Interviewer: What surface of the target does the binder cover?

Designer: A largely acidic patch of helices and loops, interspersed with hydrophobic side chains. It belongs to the succinate dehydrogenase flavin-adding protein, antitoxin of the CptAB system, from a Hyphomicrobiales bacterium. All structures and outcomes here are predictions, and experiments might show otherwise.

Interviewer: The target sequence is: MIKNLPDTQNRRKRVLWRARHRGMKEMDLMLGRYAEQNLAGMNEAQLTEFETILEVSDALLLDWLTGKSETPDDFQTVMFTQIKSQSFLTSDYKKL

The starting antibody Fv, numbered sequentially along its heavy (HC) and light (LC) chains, is: VH: EVQLLESGGGLVQPGGSLRLSCAASGFTNNRLSMNWVRQAPGKGLEWVSSINGLGNKIYYADSLKGRFTISRDNSKNTLYLQMNSLRAEDTAVYYCARVDLENRLIWGQGTLVTVSS VL: QSVLTQPPSASGTPGQRVTISCTGTSSNNLGRQIVSWYQQLPGTAPKLLIYGDKPADSGVPNRFSGSKSGTSASLAISGLRSEDFADYYCGTRDSSTRAQVFGGGTRLEIK

Co-folded model of the target and the binder:
């Protein structure tokens, strides 16, 4: 009998590590906190969506958040909106 | 590495139908937008249609007037273009093009559609 | 009809520098959009060459560069070589229609 691999547990650990270790303090906090609060409750589709967001560079994410570039359709989602709603980042960067 | 392979082109008479397919492979997620772009012989690039990663946001060039239908099957990593009521001016190489995470287009090799009596 | 405008042709001699312009229209003013440049060699599919001001990958020679100012974008090719004979297209995404929008293409000839 072939047993399911324990990939889901390792996957969540990798996702959490990536969310916390971005290199930009604001992104580390924003993505890391979202992961800490929500990751355990994500289903397969939500995990895939969050992993896709984590693959985007911090510079590009910041451009979307500040309006320097339009957020692509693929990222105009409930999850991305929840990440954006962390207010300390958005209001400060819009004024620049 | 992303690879895009179009198929389903060929010779068809005016008023006929064809269904194009684009098989996508070699990428780490399949939730990004895909496009059809065509190029008539000796002419430039013309966007045809786009579909987002989930398949629930669909856009068409105005010139198609409802003759073409884009769809995708994410379980097969495949994009489709159903072309109906084909006209001679639809003769072109049809390219599949996928955005990457930086919203840059990655192109397939194209499939030729010839609409001729 | 909202298209990006490019000259239909450009030419240069080996070793020279040439620029190819891409000018927006009322519906595609190139304001916040990233402008991409595609190279299409004879008989081949288009290939992304430049996105914004950066090469698409490490295989793109440094002699290709892109820039944008106002409603216009430019592809610059320095040190022209015979293999640069191709059609070059600018492209962007129209934020209102979500369409991919292309210029008419520029045929570059090496004399």
């Amino acid at each position: 009998m072939i047993k399911n691999l324990p990939d889901t547990q390792n996957r969540r650990k990798r996702v959490l590590w990536r969310a916390r270790h971005r290199g930009m303090k604001e992104m580390d906090l924003m993505l890391g906190r979202y992961a800490e609060q929500n990751l355990a409750g994500m289903n397969e589709a939500q995990l895939t969506e969050f992993e896709t967001i984590l693959e985007v560079s911090d510079a590009l994410l910041l451009d979307w958040l500040t309006g320097k570039s339009e957020t692509p359709d693929d990222f105009q989602t409930v999850m991305f909106t929840q990440i954006k709603s962390q207010s300390f980042l958005t209001s400060d960067y819009k004024k620049l | 590495e992303v690879q895009l392979l179009e198929s389903g082109g060929g010779l068809v008479q005016p008023g006929g139908s064809l269904r194009l397919s684009c098989a996508a492979s070699g990428f780490t997620n399949n939730r990004l937008s895909m496009n059809w772009v065509r190029q008539a012989p000796g002419k430039g690039l013309e966007w045809v249609s786009s579909i987002n990663g989930l398949g629930n946001k669909i856009y068409y060039a105005d010139s198609l007037k409802g003759r073409f239908t884009i769809s995708r099957d994410n379980s097969k990593n495949t994009l489709y273009l159903q072309m109906n009521s084909l006209r001679a001016e639809d003769t072109a190489v049809y390219y599949c093009a996928r955005v990457d995470l930086e919203n840059r287009l990655i192109w397939g090799q194209g499939t030729l559609v010839t609409v001729s009596s | 009809q909202s298209v990006l405008t490019q000259p239909p042709s450009a030419s240069g001699t080996p070793g020279q520098r040439v620029t190819i312009s891409c000018t927006g229209t009322s519906s595609n003013n190139l304001g916040r959009q990233i402008v991409s440049w595609y190279q299409q060699l004879p008989g081949t599919a288009p290939k992304l060459l430049i996105y914004g001001d950066k090469p698409a990958d490490s295989g793109v020679p440094n002699r290709f560069s892109g820039s944008k100012s106002g409603t216009s974008a430019s592809l610059a090719i320095s040190g022209l070589r015979s293999e640069d004979f191709a059609d070059y297209y600018c492209g962007t995404r129209d934020s209102s229609t979500r369409a991919q929008v292309f210029g008419g293409g520029t045929r570059l000839e090496i004399k």

What do HC Val99→Leu in CDR-H3 and LC Ser95→Arg in CDR-L3 do?

Designer: The starting design has no reliable pose, so its contacts are unknown. Predicted affinity is about the same, and neither mutation is kept. LC Arg95 forms a salt bridge with target Glu70 without evident benefit, while HC Leu99 makes no lasting contact.

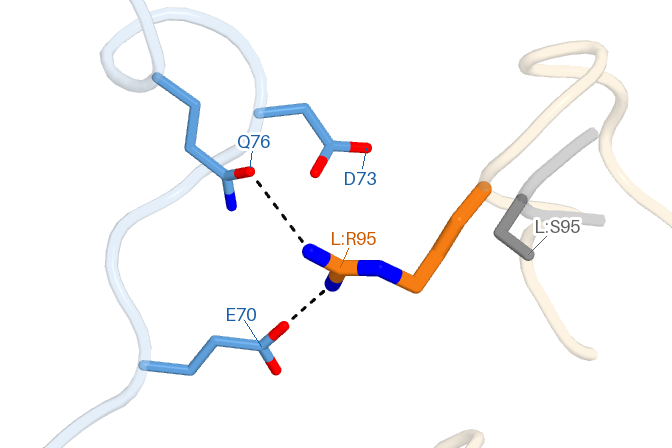
LC Ser95→Arg, with the old binder overlaid on the new pose, shows the old side chain in gray, the new in orange, and target Glu70, Asp73 and Gln76 in blue. Dashes in these pictures mark polar contacts in a single prediction; some don't hold up in repeat predictions, and the text doesn't count them.

Interviewer: What about HC Arg31→Leu and Leu32→Gly in CDR-H1, with Leu101→Gly in CDR-H3?

Designer: Together they are predicted to destabilize the complex. The pose stays uncertain, so contacts cannot explain why, though the glycines may loosen the loops.

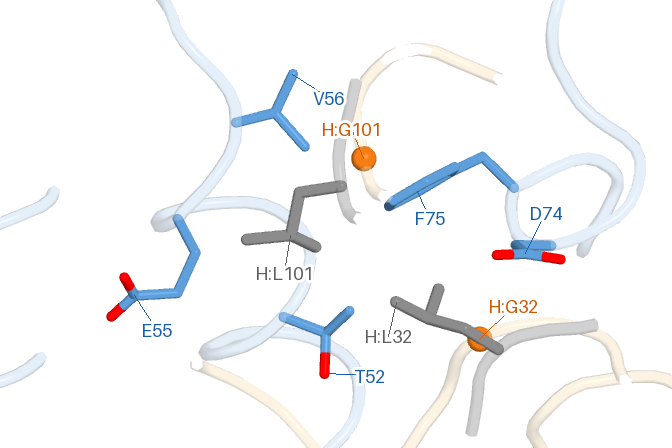
HC Leu101→Gly and Leu32→Gly appear with target Glu55, Val56 and Asp74.

Interviewer: And HC Tyr59→Asp, in CDR-H2?

Designer: It is expected to make little difference. HC Asp59 finds no consistent partner on the target.

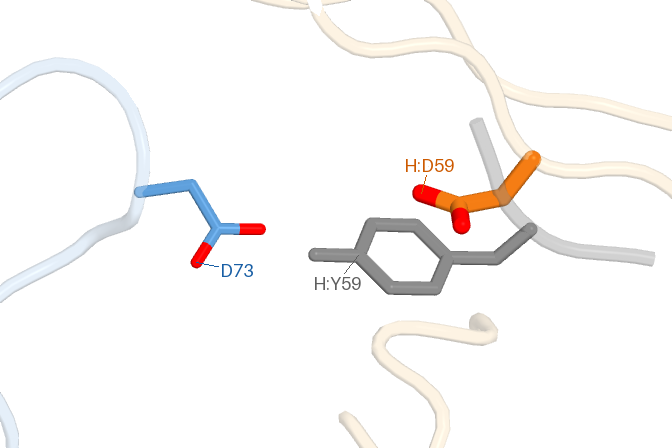
HC Tyr59→Asp is shown with target Asp73.

Interviewer: How about HC Asn29→Glu in CDR-H1, with LC Arg32→Ser in CDR-L1?

Designer: Predicted affinity hardly moves. HC Glu29 only grazes target Glu55, and LC Ser32 holds no contact.

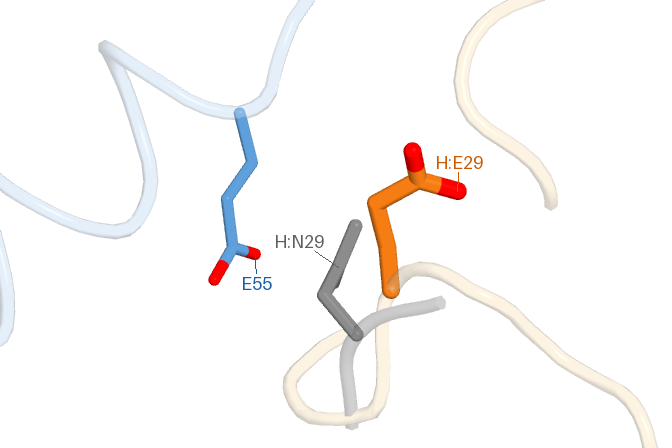
HC Asn29→Glu appears with target Glu55, the old binder overlaid on the new pose.

Interviewer: And HC Asn29→Tyr alone?

Designer: This is a comparable predicted binder, with its placement unresolved. The start remains the best design so far.

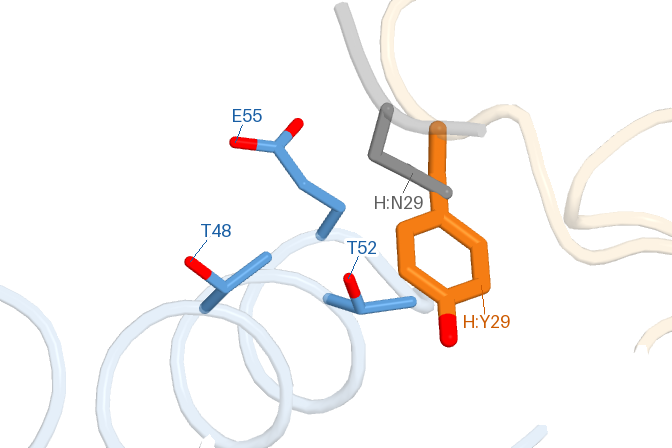
HC Asn29→Tyr is shown with target Thr48, Thr52 and Glu55.

Interviewer: What does LC Arg98→His do in CDR-L3?

Designer: It is predicted to stabilize the complex, giving a new best design so far. The pose is now defined, with LC His98 hydrogen-bonding to target Asp73. The compact ring may suit that carboxylate in this setting, but the original arginine's contacts are unavailable for comparison.

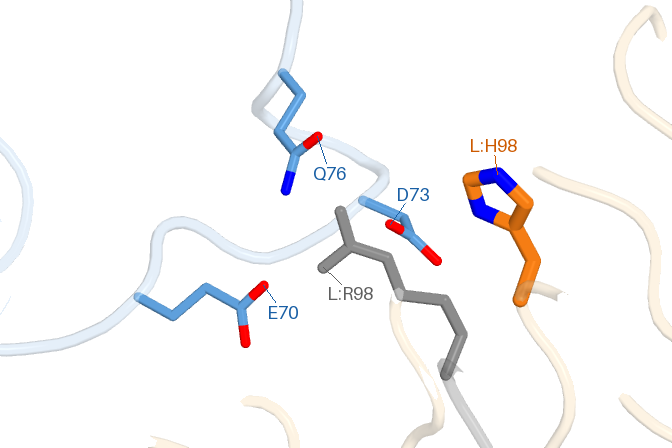
LC Arg98→His appears with target Glu70, Asp73 and Gln76.

Interviewer: From there, what about HC Gly53→Glu, HC Leu101→Ile and LC Arg93→Lys?

Designer: The backbone of HC Gly53, in CDR-H2, hydrogen-bonds to target Asp74. HC Leu101 rests against target Glu55, and LC Arg93, in CDR-L3, forms salt bridges with target Glu70 and Asp73. The variant's predicted affinity is far lower, and its pose is uncertain. A new carboxylate near target Asp74 could be repelled, though no mutation is tested alone.

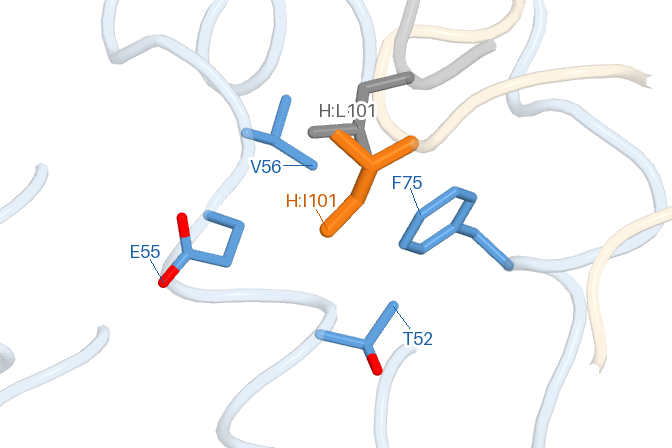
HC Leu101→Ile is shown with target Glu55, Val56 and Phe75.

Interviewer: And HC Leu101→Val with LC Gln33→Asn?

Designer: The leucine contacts target Glu55, and the CDR-L1 glutamine hydrogen-bonds to target Glu70. Replacing both leaves predicted affinity about level, so neither change stays. HC Val101 touches target Glu55 and Val56, and HC Asn29 gains a hydrogen bond to target Thr52, but LC Asn33 merely leans on target Glu70. Gains and losses may cancel.

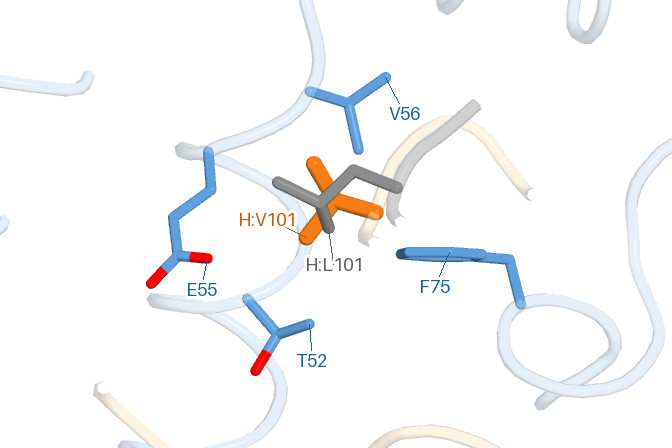
HC Leu101→Val appears with target Thr52, Glu55 and Val56.

Interviewer: What of HC Asn29→Tyr, HC Asn103→Met and LC Arg32→Thr?

Designer: HC Asn29 has no regular partner, HC Asn103 in CDR-H3 lies against target Pro72, and LC Arg32 skims target Gly67, Lys68 and Ser69. The set is expected to be roughly neutral and is dropped. HC Tyr29 meets target Thr48 and Thr52, HC Met103 meets target Trp64 and Pro72, and LC Thr32 disengages. Extra packing need not raise predicted affinity.

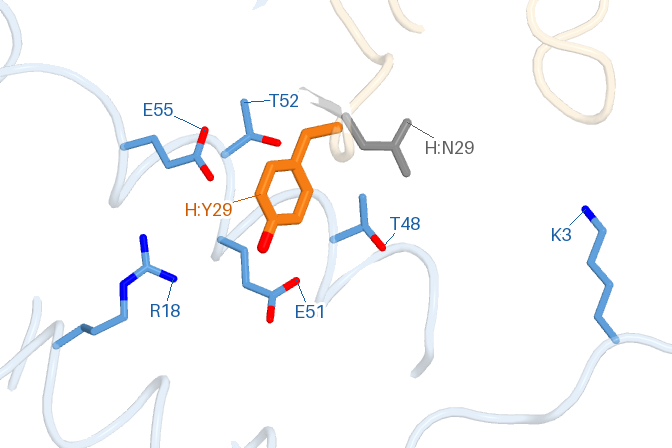
HC Asn29→Tyr is shown with target Thr48, Glu51 and Thr52.

Interviewer: How about HC Glu102→Asn with Asn103→Gly?

Designer: The old residues sit against target Leu60 and Pro72, respectively. This variant is a poorer predicted binder, without a dependable pose. Shortening both side chains may remove support for CDR-H3.

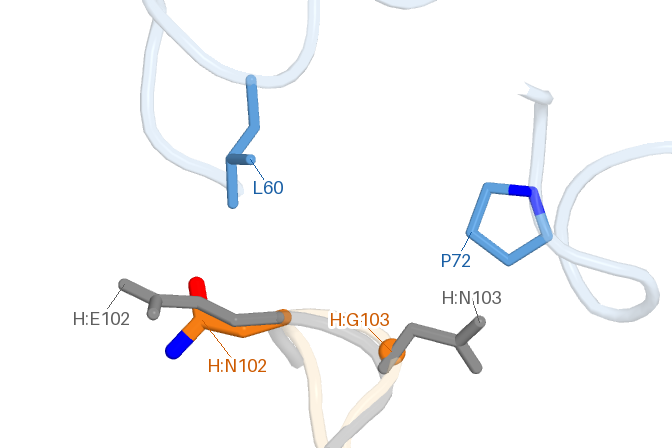
HC Glu102→Asn and Asn103→Gly appear with target Leu60 and Pro72.

Interviewer: And LC Arg32→Ser, Arg93→Tyr and His98→Lys?

Designer: LC Arg32 brushes the target loop around Lys68, LC Arg93 pairs with target Glu70 and Asp73, and LC His98 bonds to that same aspartate. The combination is predicted to destabilize the complex greatly. No clear pose emerges, and losing the LC Arg93 salt bridges is one plausible cause.

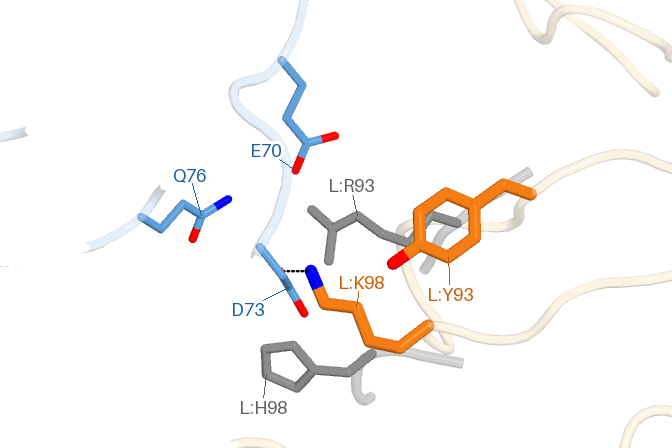
LC His98→Lys and Arg93→Tyr are shown with target Glu70, Asp73 and Gln76.

Interviewer: What happens with HC Thr28→Asn and Asn103→Val?

Designer: The CDR-H1 threonine lightly touches target Glu55, and the asparagine contacts target Pro72. Predicted affinity is much lower, and the binder cannot be placed reliably. Branched valine might distort CDR-H3, but either mutation could be responsible.

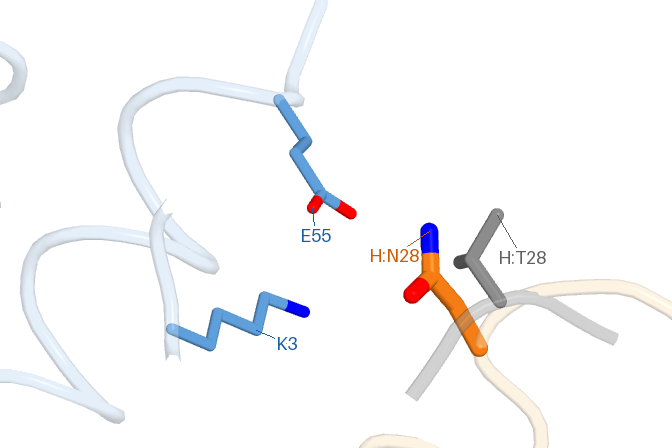
HC Thr28→Asn appears with target Lys3 and Glu55, the variant overlaid on the earlier pose.

Interviewer: And HC Asn30→Leu, HC Asn103→Asp and LC Arg93→Tyr?

Designer: HC Asn30 hydrogen-bonds to target Glu55, HC Asn103 meets target Pro72, and LC Arg93 bridges target Glu70 and Asp73. These mutations are expected to hurt badly, leaving the pose unresolved. Removing a positive charge and adding a negative one may suit this acidic surface poorly.

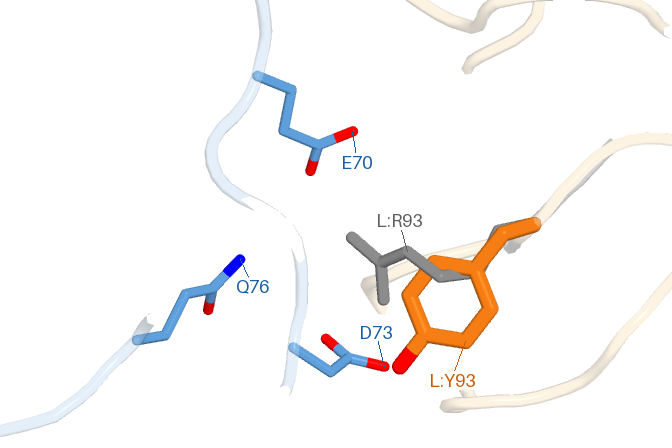
LC Arg93→Tyr appears with target Glu70 and Asp73, the variant overlaid on the earlier pose.

Interviewer: What about HC Leu101→Val with Asn103→Gln?

Designer: The old side chains contact target Glu55 and Pro72, respectively. Predicted affinity is higher, making this the best design so far. Both contacts persist, HC Val101 adds target Val56, and HC Glu102 gains a hydrogen bond to target Ser57. CDR-H3 may seat better as a whole. The same valine appears in a neutral pair earlier, and neither mutation earns sole credit.

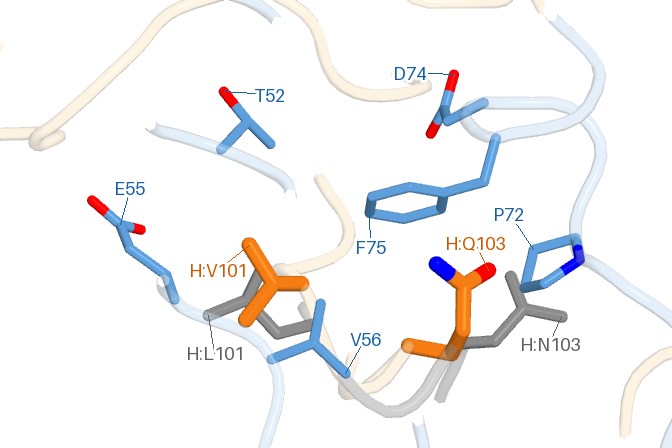
HC Leu101→Val and Asn103→Gln are shown with target Glu55, Val56 and Pro72.

Interviewer: On that design, what do HC Asn29→Thr and Glu102→Asp do?

Designer: The asparagine grazes target Thr48. The glutamate hydrogen-bonds to the backbone and side chain of target Ser57 and rests on target Leu60. The pair is expected to help, and both carry forward. HC Asp102 keeps those interactions, HC Thr29 brushes target Thr52, and HC Gln103 reaches target Trp64. The shorter acid may hold the same bonds with less flexibility, though its effect is not isolated.

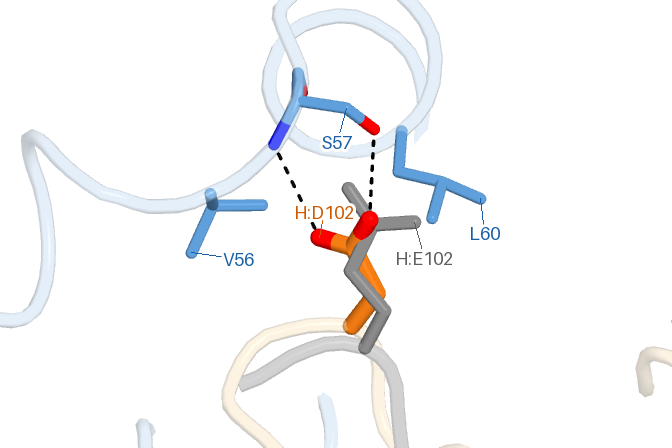
HC Glu102→Asp appears with target Val56, Ser57 and Leu60.

Interviewer: And HC Asn30→Ile, HC Arg31→Asn and LC His98→Arg?

Designer: HC Asn30 now lacks a stable contact, HC Arg31 skims target Thr48 and Asp74, and LC His98 bonds to and rests against target Asp73. The variant is a better predicted binder, and all three are kept. HC Ile30 nestles against target Thr48, Glu49 and Thr52, with a backbone hydrogen bond to the last, while HC Asn31 just reaches target Asp74. LC Arg98 forms salt bridges with target Glu70 and Asp73.

Elsewhere, HC Thr29 settles onto target Thr52 and HC Val101 onto target Phe75. HC Gln103 leaves target Trp64, LC Arg32 leaves target Glu70, and LC Arg93 loses its salt bridge to target Asp73. The new packing and charge pairing probably outweigh these losses, and the preference at LC position 98 may depend on its surroundings.

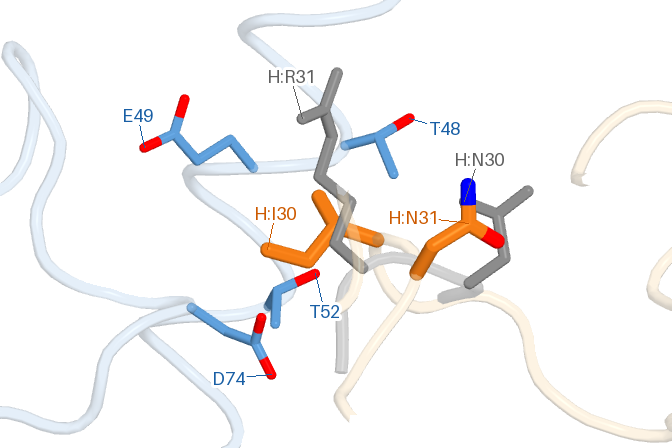
HC Asn30→Ile and Arg31→Asn appear with target Thr48, Glu49, Thr52 and Asp74, the old binder overlaid on the new pose.

Interviewer: Which design is best overall?

Designer: That one, a far better predicted binder than the start, with a confidently modelled interface. It carries HC Thr29, Ile30, Asn31, Val101, Asp102 and Gln103, while LC is back to its starting sequence.

Its sequence is: VH: EVQLLESGGGLVQPGGSLRLSCAASGFTTINLSMNWVRQAPGKGLEWVSSINGLGNKIYYADSLKGRFTISRDNSKNTLYLQMNSLRAEDTAVYYCARVDVDQRLIWGQGTLVTVSS VL: QSVLTQPPSASGTPGQRVTISCTGTSSNNLGRQIVSWYQQLPGTAPKLLIYGDKPADSGVPNRFSGSKSGTSASLAISGLRSEDFADYYCGTRDSSTRAQVFGGGTRLEIK

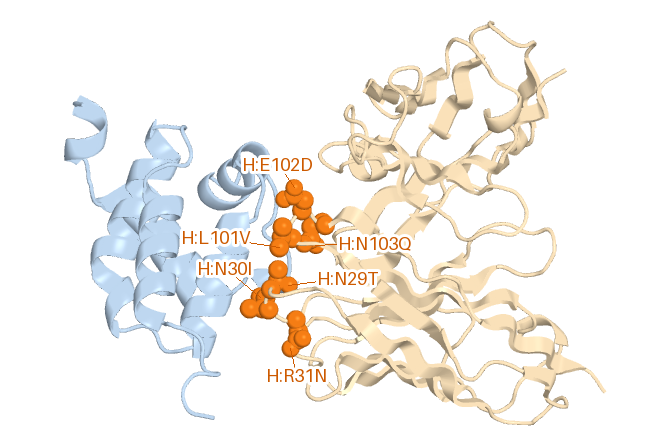
The whole final complex shows the target in pale blue, the binder in pale orange, and side chains that differ from the start as orange spheres.

Interviewer: So what does this target want from a binder?

Designer: The predictions favor branched side chains at HC 29 and 30, against the target helix around Thr52. In CDR-H3 they favor a small hydrophobic residue at HC 101 for target Glu55, Val56 and Phe75, a short acid at HC 102 for target Ser57 and Leu60, and glutamine at HC 103 beside target Pro72. HC Leu32, Ser33 and Gly53 hold target Asp74, HC Lys57 lies against target Asp73, and LC Arg98 supplies positive charge for target Glu70 and Asp73.

They disfavor combinations that put glycine into the contacting heavy-chain loops, add acids at HC 53 or 103, place valine at HC 103, or replace LC Arg93. Those mutations all come in groups, so each warning is tentative.